# Side-chain changes in a minibinder against a bacterial R3H domain-containing protein

Target, a bacterial R3H domain-containing protein: MQEQILEIARKFFTLMGVALEDVIVECQDEKKAIYLVHVKTPDSKILIGIHGQTLEMTKHLLTRILEKTLDTSLLIHLEVNDYLQAKDEKFYRYLESRIAYAMRSGEEISLPNLTSYDRKKAHGYISDKKIEGFKTFSVGEGKDRELHLVYTGPKIESRQDHTSAPVARKVTATIDDDGIGI

Starting binder, 72 residues: IREEIEDFLEAYDSGRDAVEGFIDLVDRIEDAGEEEREEFAEALRELMREYRDNPGVQFILRMLLVAAELLF

Backbone model:
């Protein structure tokens, strides 16, 4: 399967006029048919486009071509010179900071100003960590919709040192550790 | 047809989210009959000529042309 994906992807990018320094296909999950197509190219600006939109469009069309040619369902992650990985690393560092704070403080934390795409990524990332007692949920509507983080497991560090924290924490709603109805 | 493609391109050029519009155009091309796909292809070729000095737009139009001519 990986060799067929590589061959089709090389032909596609050649047809699109993309100069290929290297193309690598990596199976990330054989059962779910998830593959990473990694492209090294001097033409990365064209392929990425404004806000990475062209990269998303390219991924969509390449996926359609592969599914039709191979007569199968599959999921493709398309990466160009590590563009998406670098972008995602900044977001995940932000999340890790918020996760650590929630586990240290025991407070319900709200993350404002995330797109629905960002909230989906955050849910998946946190779910994949498999932390017992850690829950995520969204509250609000439209542009005011916020992702909330709650940790009800054993606290990570002693609360005696907590009073040395420099800034008063935001408490945005009634704290309810035992259940949140939505 | 040409108007739909131009609306999509305007969204892309102004930095607005155009990914859904692209997906909708690909879906429409896939569901189209042979005559409508040919109309798409002709419109795309004309637009590629108009945008010959814009490599980013050229690339996107070329993807749509591939969908119209080769994916079926």
């Amino acid at each position: 399967m990986q060799e067929q994906i590589l061959e089709i992807a090389r032909k596609f990018f050649t047809l699109m006029g993309v100069a290929l320094e290297d193309v690598i296909v990596e199976c990330q999950d054989e059962k779910k048919a998830i593959y990473l197509v990694h492209v090294k190219t001097p033409d990365s600006k064209i392929l990425i486009g404004i806000h990475g939109q062209t990269l998303e469009m390219t991924k969509h069309l390449l996926t359609r071509i592969l599914e039709k040619t191979l007569d199968t369902s599959l999921l493709i992650h398309l990466e160009v010179n590590d563009y998406l990985q670098a972008k995602d690393e900044k977001f995940y560092r932000y999340l890790e900071s918020r996760i650590a704070y929630a586990m240290r403080s025991g407070e319900e934390i709200s993350l404002p100003n995330l797109t629905s795409y960002d909230r989906k990524k955050a849910h998946g990332y946190i779910s994949d960590k498999k932390i017992e007692g850690f829950k995520t949920f969204s509250v609000g509507e439209g542009k005011d919709r916020e992702l909330h983080l709650v940790y009800t497991g054993p606290k990570i560090e002693s609360r005696q040192d907590h009073t040395s924290a420099p800034v008063a924490r935001k408490v945005t709603a009634t704290i309810d550790d035992d259940g949140i109805g939505i | 047809i040409r108007e739909e493609i131009e609306d999509f391109l305007e969204a892309y050029d102004s930095g607005r989210d155009a990914v859904e519009g692209f997906i909708d155009l690909v879906d429409r091309i896939e569901d189209a009959g042979e005559e409508e796909r040919e109309e798409f292809a002709e419109a795309l070729r004309e637009l590629m000529r108009e945008y010959r000095d814009n490599p980013g737009v050229q690339f996107i139009l070329r993807m749509l042309l591939v969908a119209a001519e080769l994916l079926f």

The site was largely helical, with a nonpolar patch around target M16, M57 and L61, bordered by target Q53, H60, R64 and K68. Nothing was assayed; all structures and effects on binding were predicted by a model. Each design changed binder residues in the template, the best design so far, which was initially the starting sequence.

## The nonpolar patch and its rim

The first design combined R62→E and M63→W. R62 had touched target M16 and hydrogen-bonded to the target L15 backbone, while M63 had nestled among target M16, M57, T58 and L61. With these changes, predicted binding was far looser. E62 lost the hydrogen bond, and W63 reached target F12 but left M57, suggesting a poor fit for the bulky ring.

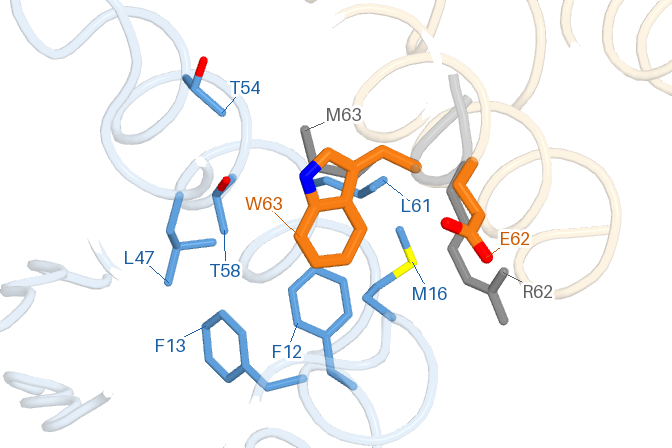
M63→W and R62→E near target M16, T58 and L61, with old side chains gray, new ones orange and target residues blue. Throughout, dashed lines are the polar contacts of just the one model drawn; some don't hold up in repeat predictions, and the text doesn't count them.

E30→K, F59→Y and I60→L came next. E30 had paired with target R64, F59 had covered target M16, V18, I46, L47 and T54, and I60 had touched target M57. According to the prediction, the binder became much worse at holding the target. It shifted position, K30 lost the salt bridge, and Y59 lost target V18. A hydroxyl may be unwelcome in that greasy pocket.

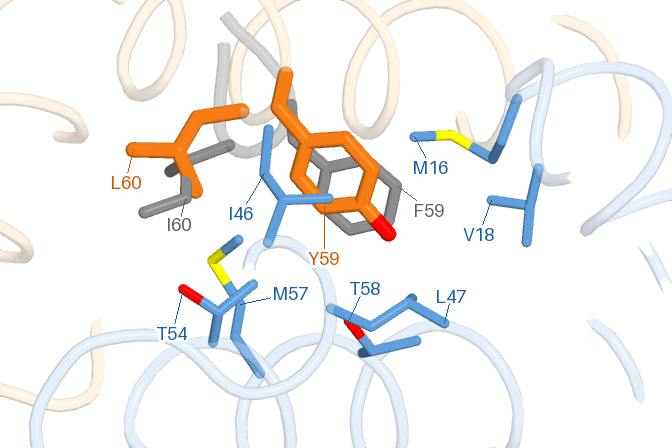
F59→Y and I60→L near target V18, I46, L47 and M57.

A18→L, I60→L and L71→R altered a backbone hydrogen-bonding partner of target Q53, a neighbor of target M57, and a leucine against target L61 and I65, respectively. Relative to the template, predicted binding deteriorated. L18 and L60 both met target M57, but the hydrogen bond vanished and R71 made no lasting contact. Either loss could have contributed.

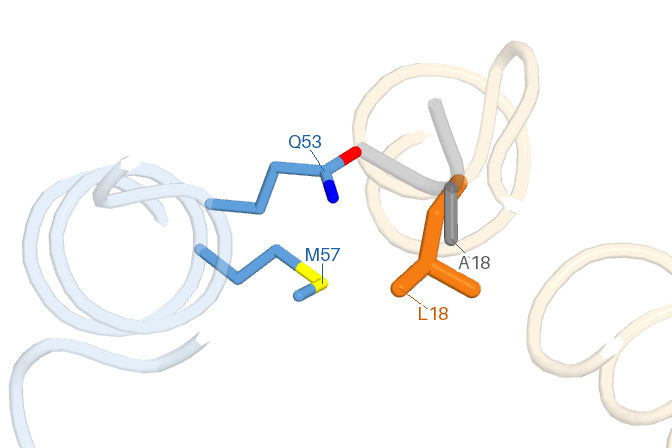
A18→L beside target Q53 and M57.

D13→E, M63→R and L71→E changed a residue with no regular partner and both hydrophobic residues facing target L61. The modelled result was far looser binding. R63 hydrogen-bonded to target T58 but left M57 and L61, and neither glutamate engaged. Charges probably suited this nonpolar surface poorly.

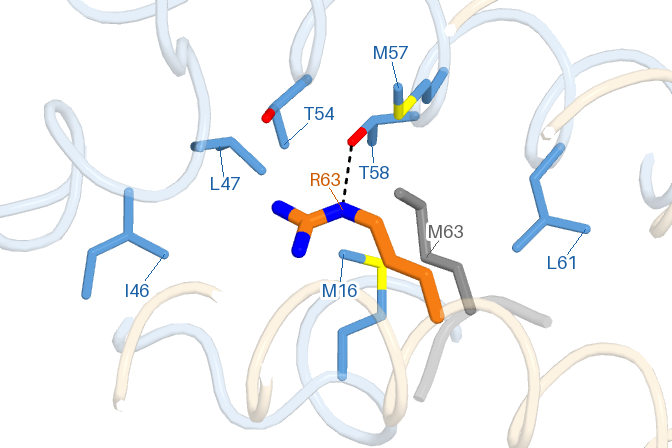
M63→R among target M16, M57, T58 and L61.

D27→R and M63→L replaced a salt-bridge partner of target R64 and the methionine in the patch. The binder was predicted to be about as good as before, and the template stayed. R27 lost the bridge, while L63 kept methionine's partners and added target F12. Leucine appeared to be an adequate substitute.

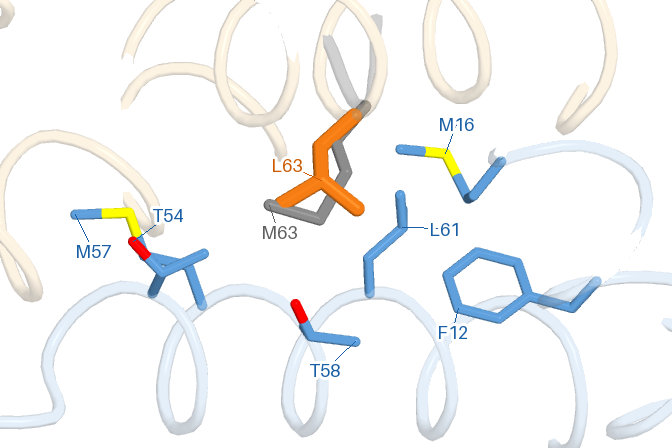
M63→L near target F12, M16, M57 and L61.

## The second helix and target R64

D27→A and E30→Y removed both acids paired with target R64. Computed binding persisted essentially unchanged, and neither change was kept. A27 made no stable contact, but Y30 lay against target R64 and K68. The exposed salt bridges may have contributed little, or the ring may have compensated.

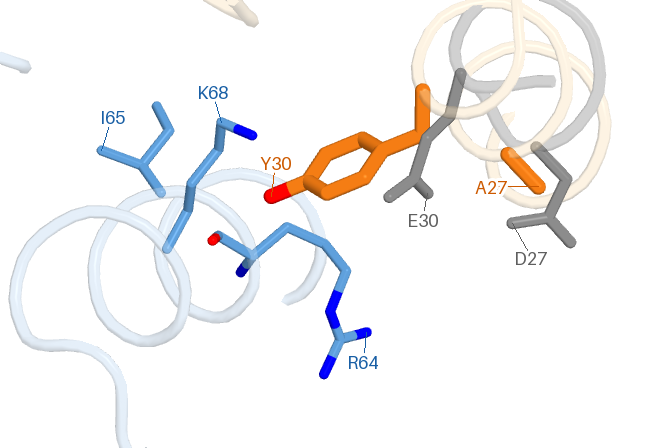
E30→Y and D27→A beside target R64 and K68.

F22→P and I60→T changed residues resting on target M57, and D27→N accompanied them at the target R64 bridge. Once they were introduced, predicted binding loosened greatly. The new residues only grazed those partners, and binder F8 also left target M57. Lost hydrophobic cover was a likely cause, and proline may have strained the helix.

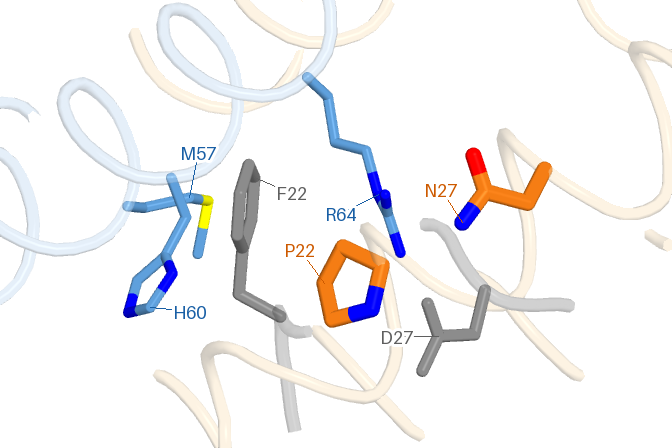
F22→P and D27→N near target M57, H60 and R64.

## The fourth helix and the C-terminus

M63→L in the patch was paired with F72→H, at a terminal residue that had only brushed target K68. According to the prediction, the binder held the target better, and this design became the template. L63 retained methionine's partners, the H72 backbone hydrogen-bonded to target K68, and binder V66 settled against target F12, M16 and L61. Since M63→L had brought no gain alongside D27→R, it could not be credited alone.

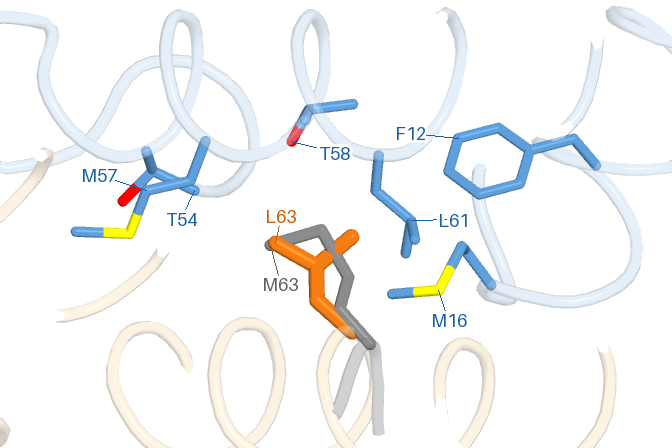
M63→L among target M16, M57, T58 and L61.

D17→P and V66→L followed. D17 had skimmed target Q53, and V66 had contacted target F12, L15, M16 and L61. Predicted binding stayed about level, and the template was retained. P17 remained peripheral, L66 lost target L61, and binder Y12 lost target I50. The larger residue at 66 offered no evident advantage.

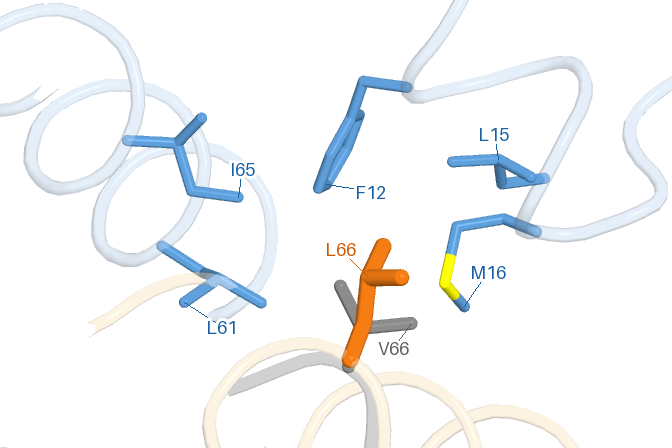
V66→L near target F12, L15, M16 and L61.

## Around target M57 and L61

F22→Y and H72→Q replaced the ring against target M57 and L61 and the residue bonded to target K68. The model returned looser binding. Y22 hydrogen-bonded to the target M57 backbone and exchanged L61 for H60, while Q72 lost its bond. The new polar contact apparently did not offset the losses.

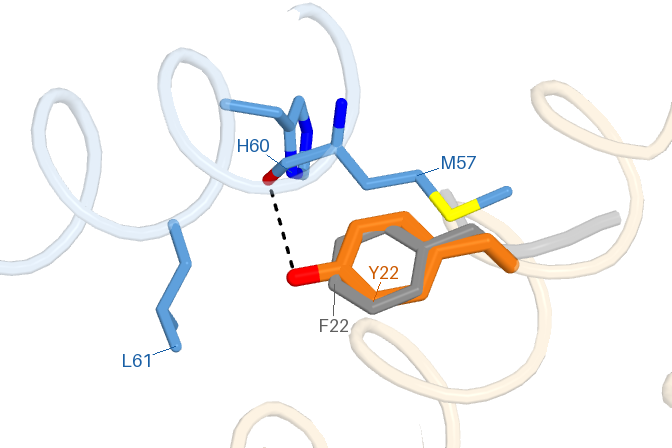
F22→Y near target M57, H60 and L61.

F22→Y was then combined with I60→E, so that both changes fell on neighbors of target M57. This binder was predicted to hold the target less well. Y22 behaved as before, E60 hydrogen-bonded to target T54, and neither E60 nor binder L63 touched target M57. Nonpolar cover seemed more valuable here than added hydrogen bonds.

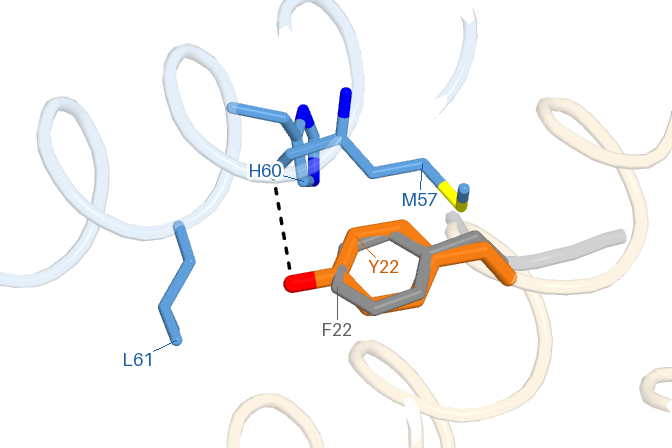
F22→Y beside target M57, H60 and L61 in the design containing I60→E.

The next design carried R16→K, A67→I and L71→T. The R16 backbone had bonded to target Q53, A67 had touched target L61, and L71 had spanned target L61, R64 and I65. Against the template, computed binding deteriorated sharply. K16 and I67 kept their partners, but T71 merely brushed target K68, and binder V66 lost target F12 and M16. Threonine was perhaps too short and polar, although I67 may also have crowded the interface.

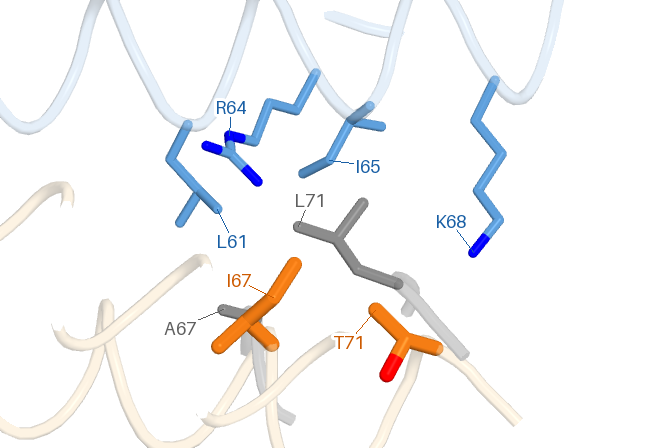
L71→T and A67→I near target L61, R64, I65 and K68.

I23→W, P55→V and L71→Q changed residues facing target H60, target I46 and the target L61–I65 surface, respectively. Predicted binding was far looser. W23 and V55 kept their partners, whereas Q71 traded its packing for a hydrogen bond to target K68. Binder F22 and A67 also left target L61, again suggesting a cost to uncovering it.

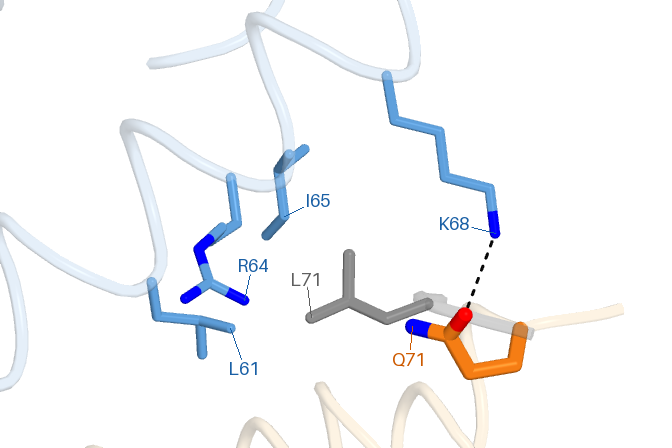
L71→Q near target L61, R64, I65 and K68.

## The edge from target Q53 to R64

V19→N and D27→G replaced a valine against target Q53 and E56 and an acid paired with target R64. The prediction made the binder worse at holding the target. N19 made only glancing contacts, G27 lost the bridge, and binder Y12 let go of target I50. Because other designs had tolerated losing that bridge, poorer packing at 19 or glycine's weak helix propensity seemed likelier causes.

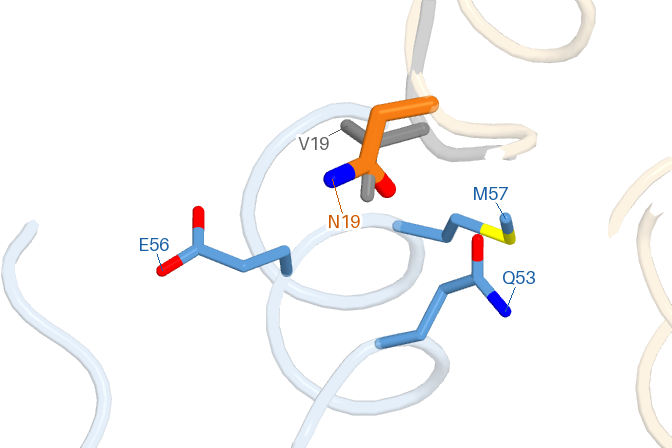
V19→N near target Q53, E56 and M57.

F8→I, D17→P and G33→T were introduced together. F8 had rested on target M57, D17 had skimmed target Q53, and G33 had lacked a regular partner. Predicted binding improved, and this design became the template. I8 and T33 made no lasting target contact and P17 stayed peripheral, so the contacts did not explain the gain. Proline might have stiffened its loop, but D17→P had brought no gain with V66→L.

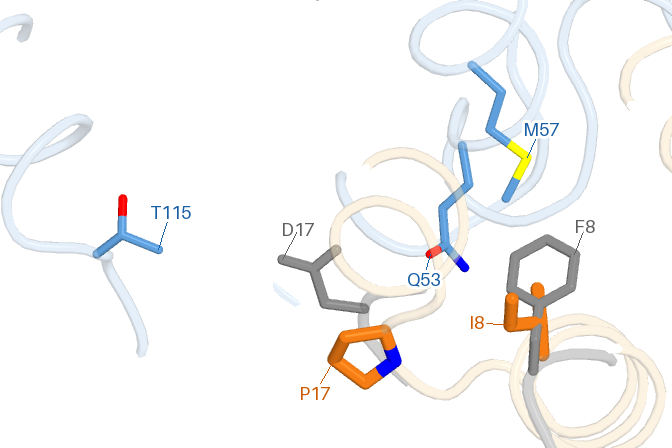
D17→P and F8→I with target Q53, M57 and T115.

D13→Y, F22→L and V26→E changed residues that had, respectively, grazed target I50, rested on target M57, and brushed target H60 and R64. The computed outcome was far looser binding. Y13 met target I50, L22 touched target M57 and H60, and E26 formed a hydrogen bond to target H60 and a salt bridge with R64. However, binder I60 left target M57 and binder V66 left target L61, so the gains at the rim may have disturbed central packing.

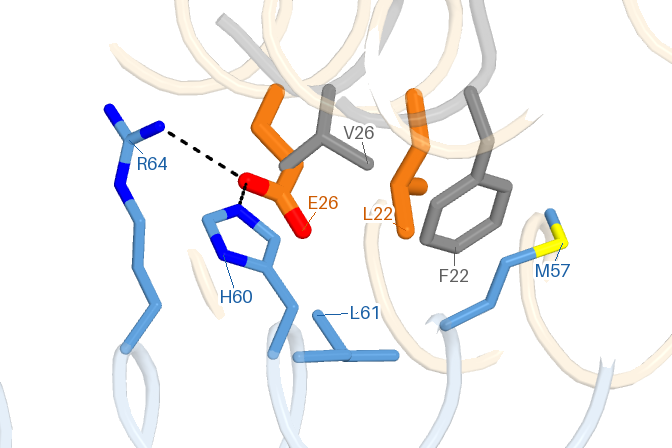
V26→E and F22→L near target M57, H60, L61 and R64.

## The resulting interface

The best design carried F8→I, D17→P, G33→T, M63→L and F72→H. Its interface was modelled with confidence, and its predicted binding was far better than that of the starting binder.

Final binder: IREEIEDILEAYDSGRPAVEGFIDLVDRIEDATEEEREEFAEALRELMREYRDNPGVQFILRLLLVAAELLH

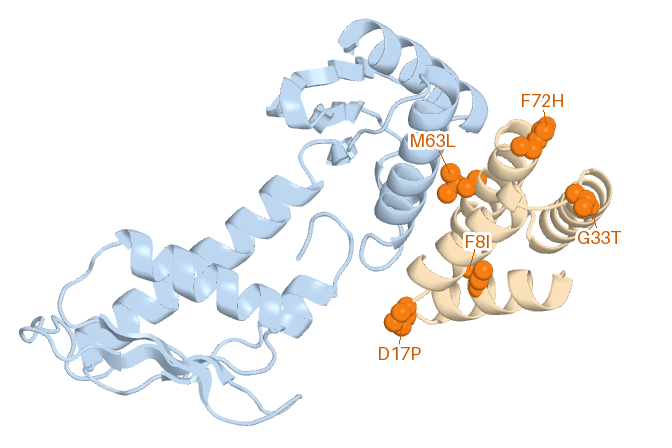
The final complex, with the target pale blue, the binder pale orange and side chains differing from the start as orange spheres.

The predictions favored continuous nonpolar cover of target M16, M57 and L61. On the binder, this meant phenylalanines at 22 and 59 and aliphatic side chains at 19, 60, 63, 66 and 71, with leucine or methionine at 63. Around that core, the favored design retained hydrogen bonds from binder Y12 to target I50 and T54, from binder R62 to target L15, and from the binder backbone to target H51, Q53 and K68. The acids at binder 27 and 30 appeared replaceable.

Every design that replaced binder F22, I60 or L71 was predicted to bind less well, although no change was tested alone. The predictions argued against charge or a bulky ring at 63, polar residues at 71, and new hydrogen bonds or salt bridges gained at the expense of hydrophobic packing.